Side-chain recognition in a nanobody designed against a fimbrial protein

A phenylalanine near the end of the target chain was the most distinctive residue of the site, an aromatic ring on a strand beside several polar side chains. The target was a fimbrial protein from Enterobacterales, and the binder a nanobody. Every structure and binding outcome described here came from computation, not measurement.

Target sequence: MMKTVLKATLITALITGPVLAADGNGKVQLSDLHFATAANGLQQIEGTGTNVSGGPVKTVIVKFNLLQNGAVIGNTAAMAENLEPGQQWKLQAPYDSITNKPDSFKVTELTVFNN

Starting nanobody, numbered sequentially along the chain: QVQLQESGGGLVQAGGSLTLSCAVSGLTSSIYYMGWFRQAPGKEREFVAAIKQSDGSTYYTDSVKGRFTISRDNAKNTVFLQMNSLKPEDTAVYYCAALTRRRIPGSSQPILNLYWGQGTQVTVSS

In the starting model, binder Y33, F37, F47 and A50 surrounded that ring, target F113. Binder Y32, Y33 and K52 met target E81, while CDR3 stretched across target A77 to M79 and the surface around P94. Every swap below was made in the binder, and each mutant was compared with the parent sequence, the best design up to that point.

Applied to the parent sequence, Y32S+S107A was predicted to disfavor binding strongly. No reliable complex emerged. In CDR1, Y32 had rested on target M79 and hydrogen-bonded to E81, whereas S107 in CDR3 only grazed target N40 and L42. Losing the tyrosine's reach was the likelier cause, though the swaps were not separated.

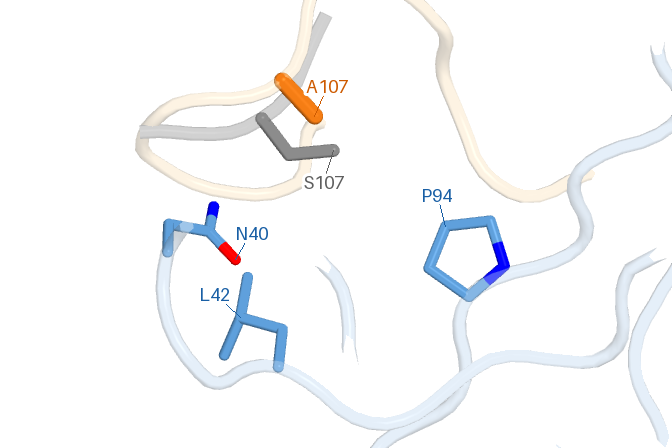
S107A overlaid on the parent pose near target N40, L42 and P94, with the old side chain gray, the new one orange and target residues blue. These views use one predicted model apiece and draw its polar contacts as dashes; the text follows the consensus of the predictions, so the two can differ.

The next change, T28I in CDR1, brought a predicted decline in binding. The mutant could not be placed with confidence. T28 had made no lasting contact with the target, so the contacts left this unexplained.

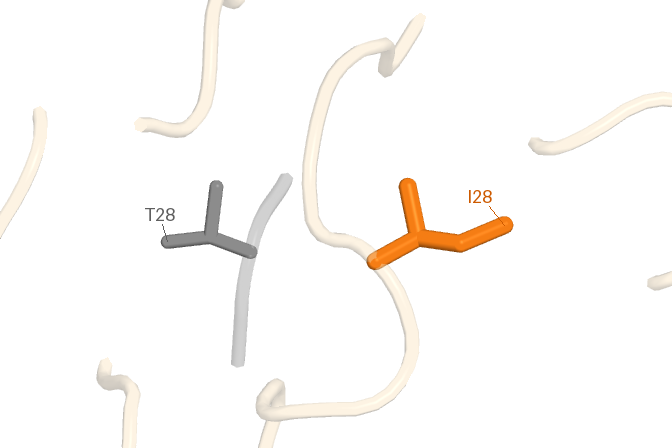
T28I overlaid on the parent pose, with no target residue near enough to draw.

The outcome of N113K in CDR3 was a predicted gain in binding. The asparagine had hydrogen-bonded to target N75, and the longer lysine lay against that residue instead. As the pose shifted, binder Y59 reached target F113 and binder L114 lost its backbone hydrogen bond to target K63. The benefit may have come from this reseating. N113K entered the parent sequence.

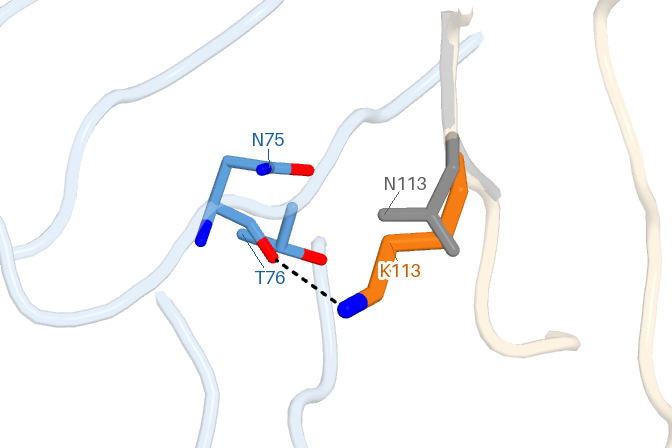
N113K beside target N75 and T76.

For L112F in CDR3, the verdict was much poorer predicted binding. L112 had paired its backbone with target A77 and laid its side chain over A77, A78 and M79. The mutant found no dependable pose, suggesting that the larger ring was hard to accommodate in this version of the loop.

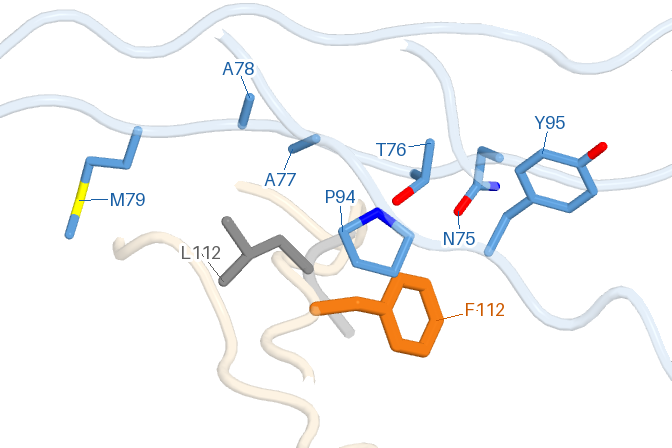
L112F near target A77, A78 and M79.

With Y32G+L112D, predicted binding deteriorated sharply. No convincing complex formed. Glycine removed the ring that met target M79 and E81, and aspartate brought a charge to the nonpolar A77 to M79 patch. Either could have been costly.

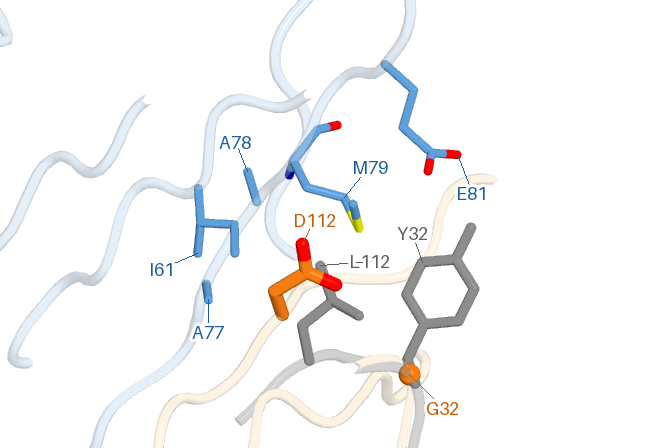
Y32G+L112D overlaid on the parent pose near target I61, A77, A78, M79 and E81.

Modelling placed P110Y+K113Y far below the parent sequence. Like the proline, Y110 only brushed target P94, and Y113 traded the lysine's contact with target N75 for glancing ones with N75 and D96. The pose moved, breaking the salt bridge from binder R102 to target D96 and lifting binder Q109 off target Q92 and P94. Losing a rigid proline or adding two rings may have reshaped CDR3.

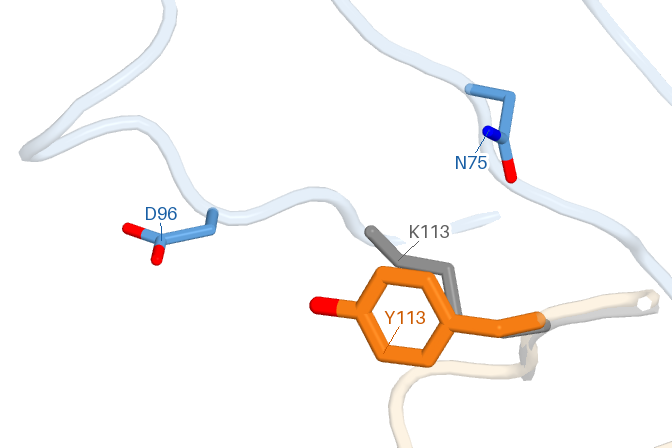
K113Y beside target N75 and D96.

Q109F+L112T was predicted to disfavor binding heavily. Its placement was uncertain. In CDR3, Q109 had lain against target Q92 and P94, where phenylalanine would be bulkier and less flexible. Threonine, shorter and more polar than leucine, probably covered the A77 to M79 patch less well. Neither swap was tested alone.

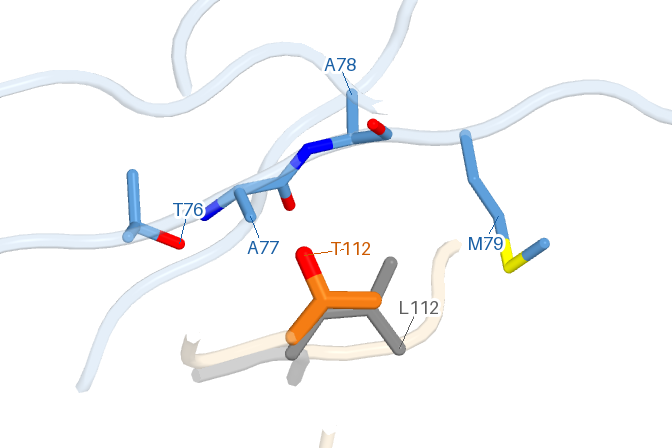
L112T overlaid on the parent pose near target T76, A77, A78 and M79.

Introducing Y33F+K113Y led to a predicted decline. Without its hydroxyl, CDR1 residue 33 still touched target T59 and F113 but lost its hydrogen bonds to T59 and E81 and its contact with M79. Y113 again merely skimmed target N75 and D96. Binder F47 gained target T111, while binder I104 left target L42. The missing hydrogen bonds plausibly contributed, but the swaps could not be weighed separately.

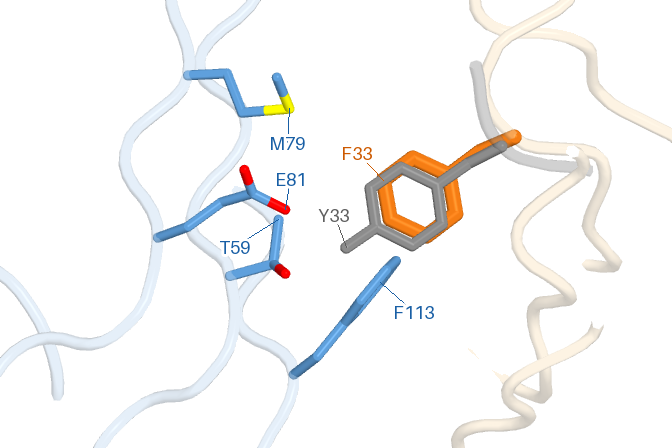
Y33F among target T59, M79, E81 and F113.

The outcome of A50G+Q109I was a large predicted loss of binding. The model gave no trustworthy arrangement. Glycine deleted the CDR2 methyl group that touched target F113, and isoleucine put a branched, nonpolar side chain beside target Q92 and P94. Either might have spoiled the fit.

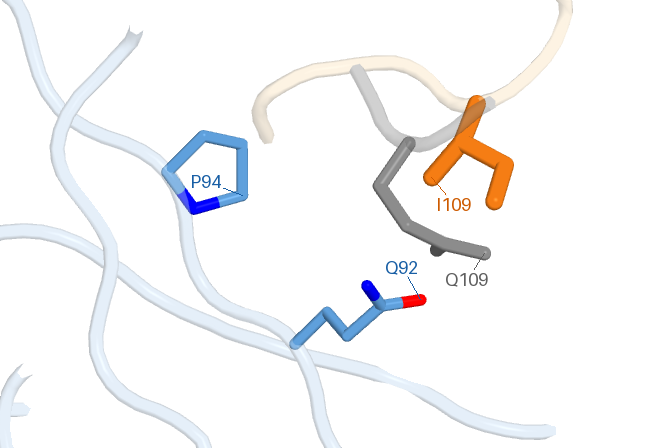
Q109I overlaid on the parent pose near target Q92 and P94.

L114E in CDR3 meant poorer predicted binding. The leucine had leaned on target K63, but the glutamate formed no salt bridge with that lysine. In a shifted pose it hydrogen-bonded to target N40 and touched L42. Binder Y33 lost target M79 and E81, and binder F37 lost target T111, so the new contacts apparently cost more than they returned.

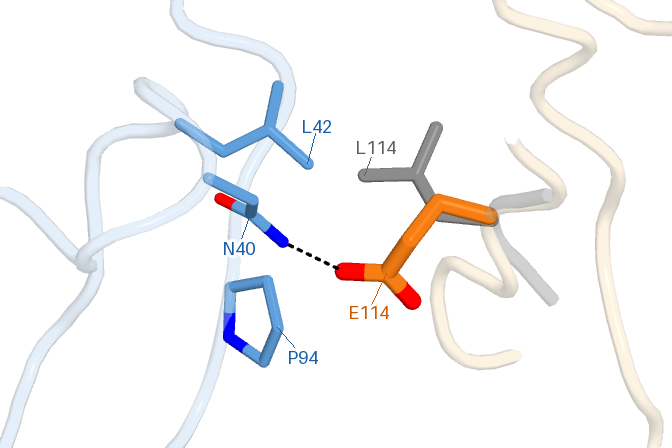
L114E near target N40, L42 and P94, with the old binder overlaid on the new pose.

With K113L, computed binding deteriorated greatly. The contact with target N75 gave way to an unresolved pose. Since asparagine and lysine had both fared better than leucine, this position seemed to prefer a polar tip.

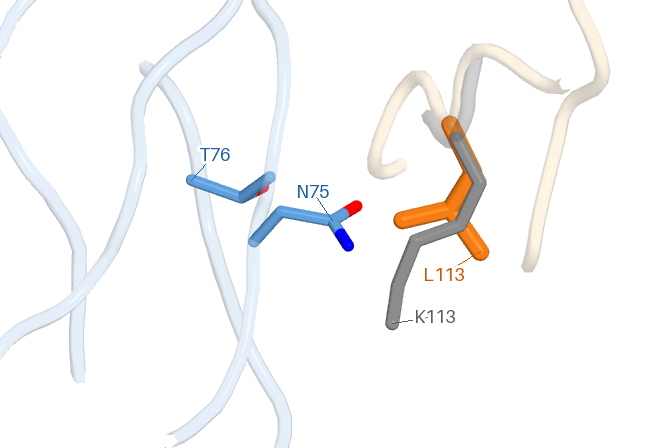
K113L overlaid on the parent pose near target N75 and T76.

Prediction placed R101A+L112F above the parent sequence. F112 kept the backbone bond to target A77 and covered A77 to M79, while CDR3 residue 101 made no persistent contact in either form. Binder F37 gained target F113 and binder L114 regained its backbone bond to target K63, although binder Y33 left target M79 and binder Y59 left target F113. Because L112F alone had fared badly in the same parent, R101A made the difference, perhaps by letting the loop settle around the ring. Both swaps were carried forward.

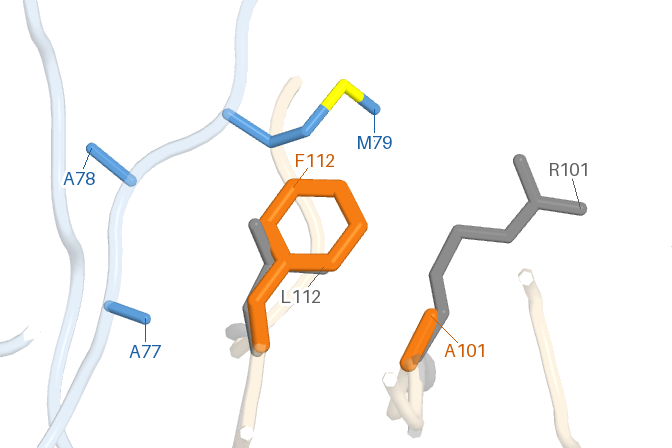
R101A+L112F with target A77, A78 and M79.

Applied to this parent sequence, F112V was predicted to disfavor binding strongly. Valine still touched target A77 and M79 but lost A78 and the backbone hydrogen bond. Binder L114 picked up target T111, yet binder R102 lost its salt bridge to target D96 and binder I111 left target P94 and Y95. A short, beta-branched residue appeared unable to hold CDR3 in register.

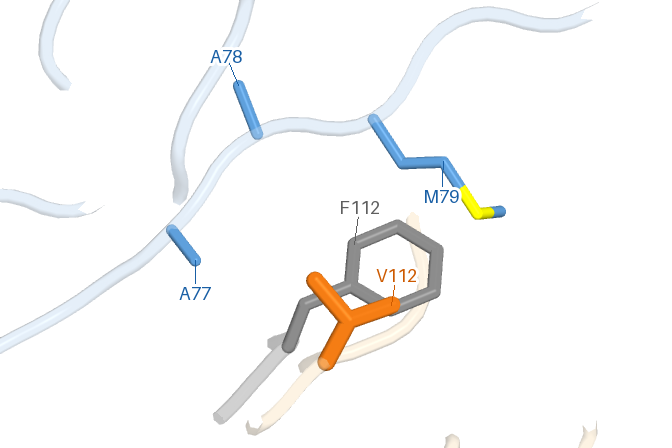
F112V beside target A77, A78 and M79.

The change Y33S+G106H produced a steep predicted decline. No binding mode was well defined. Serine was probably too short to replace the tyrosine's contacts with target T59, E81 and F113. Histidine may also have strained CDR3 where the glycine backbone had bonded to target N40.

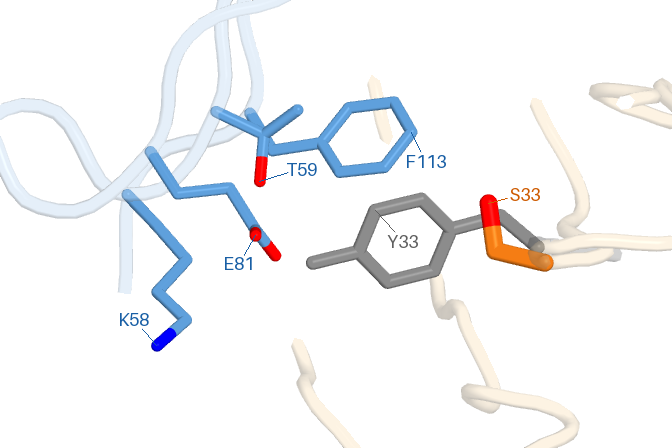
Y33S overlaid on the parent pose near target K58, T59, E81 and F113.

The outcome of Y59L+F112R was a large predicted loss. The complex could not be modelled reliably. Leucine removed the CDR2 ring lying against target K58 and N115, and arginine, like the earlier aspartate, brought charge to the A77 to M79 patch. Their shares of the loss remained unknown.

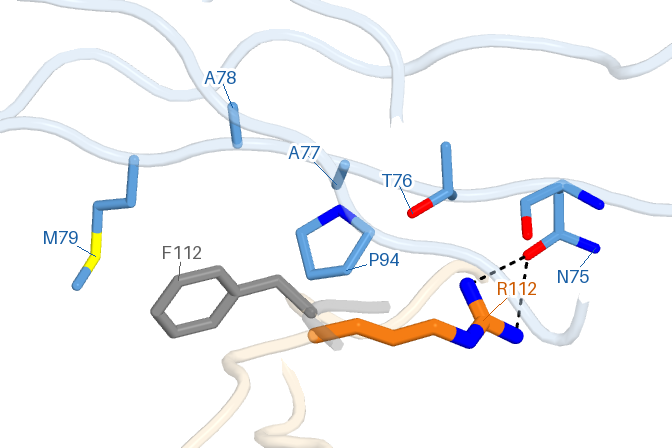
F112R near target A77, A78 and M79.

I111Y in CDR3 gave far poorer predicted binding. The isoleucine had nestled against target P94 and Y95, and the mutant lacked a credible pose. The longer, hydroxyl-tipped ring probably did not fit that space.

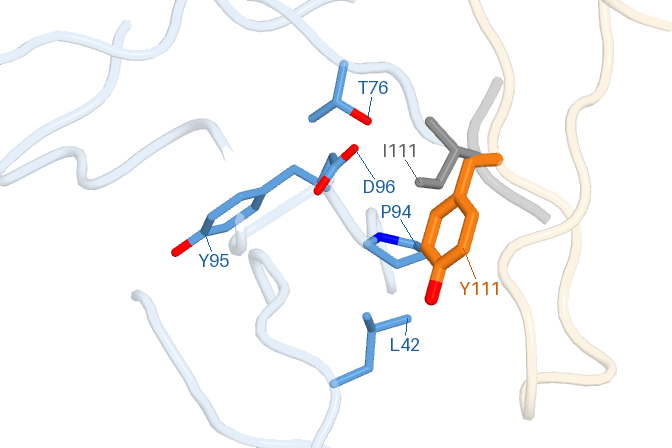
I111Y overlaid on the parent pose near target P94, Y95 and D96.

With S107D+F112L, predicted binding deteriorated. Leucine preserved the backbone bond and the contacts along target A77 to M79, while D107 lost the serine's faint touch on target N40 and L42. Binder Y33 regained target M79, binder Y59 regained target F113, and binder S108 bonded to target N40. However, the contact from binder F37 to target F113 and the bond from binder L114 to target K63 vanished. These exchanges did not reveal which swap was responsible.

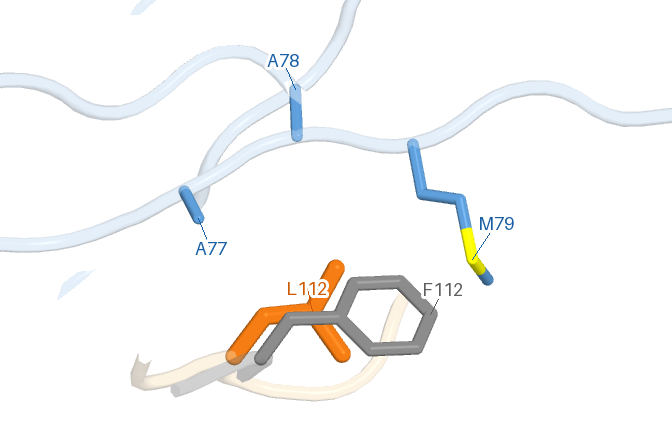
F112L beside target A77, A78 and M79.

Modelling placed Y33Q+I104T far below the parent sequence. No firm pose was found. Glutamine could still form hydrogen bonds but lacked a ring to set against target T59 and F113, and threonine offered less nonpolar surface to target L42 than the CDR3 isoleucine had. Both losses may have mattered.

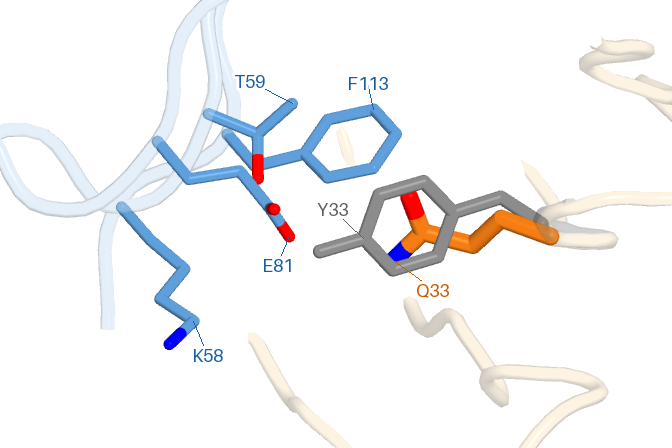
Y33Q overlaid on the parent pose near target K58, T59, E81 and F113.

The best design overall carried R101A+L112F+N113K. It was predicted to bind far better than the starting nanobody, with moderate confidence in the modelled interface.

Final sequence: QVQLQESGGGLVQAGGSLTLSCAVSGLTSSIYYMGWFRQAPGKEREFVAAIKQSDGSTYYTDSVKGRFTISRDNAKNTVFLQMNSLKPEDTAVYYCAALTARRIPGSSQPIFKLYWGQGTQVTVSS

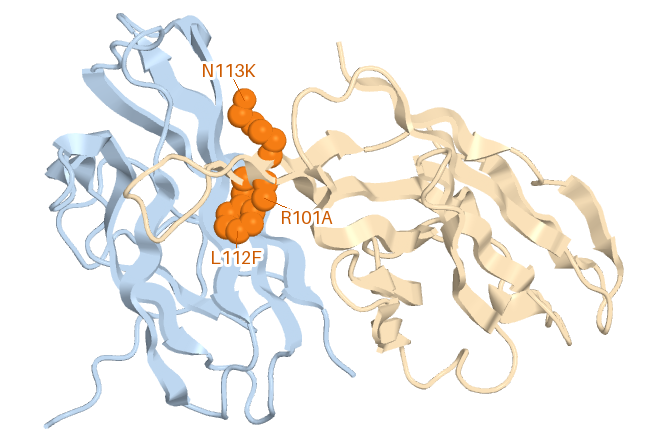
The final complex, with the target pale blue, the binder pale orange and side chains that differ from the start as orange spheres.

For this target, the predictions favored a large nonpolar residue at binder position 112, covering target A77 to M79 and pairing its backbone with A77. Leucine served, and phenylalanine did well only alongside A101. They also favored lysine at binder 113 beside target N75, isoleucine at 111 against target P94 and Y95, and leucine at 114 near target K63. The best model kept binder Y32, Y33 and K52 on target E81, binder Y33, F37, F47 and A50 around target F113, and the salt bridge from binder R102 to target D96.

The predictions argued against valine at binder 112, leucine at 113, tyrosine at 111, glutamate at 114 and isoleucine at 28. Mutants with charge or threonine at 112, tyrosine at 113, or a replacement for Y32, Y33 or Q109 also fared poorly, though each carried a second swap, making those cautions less certain.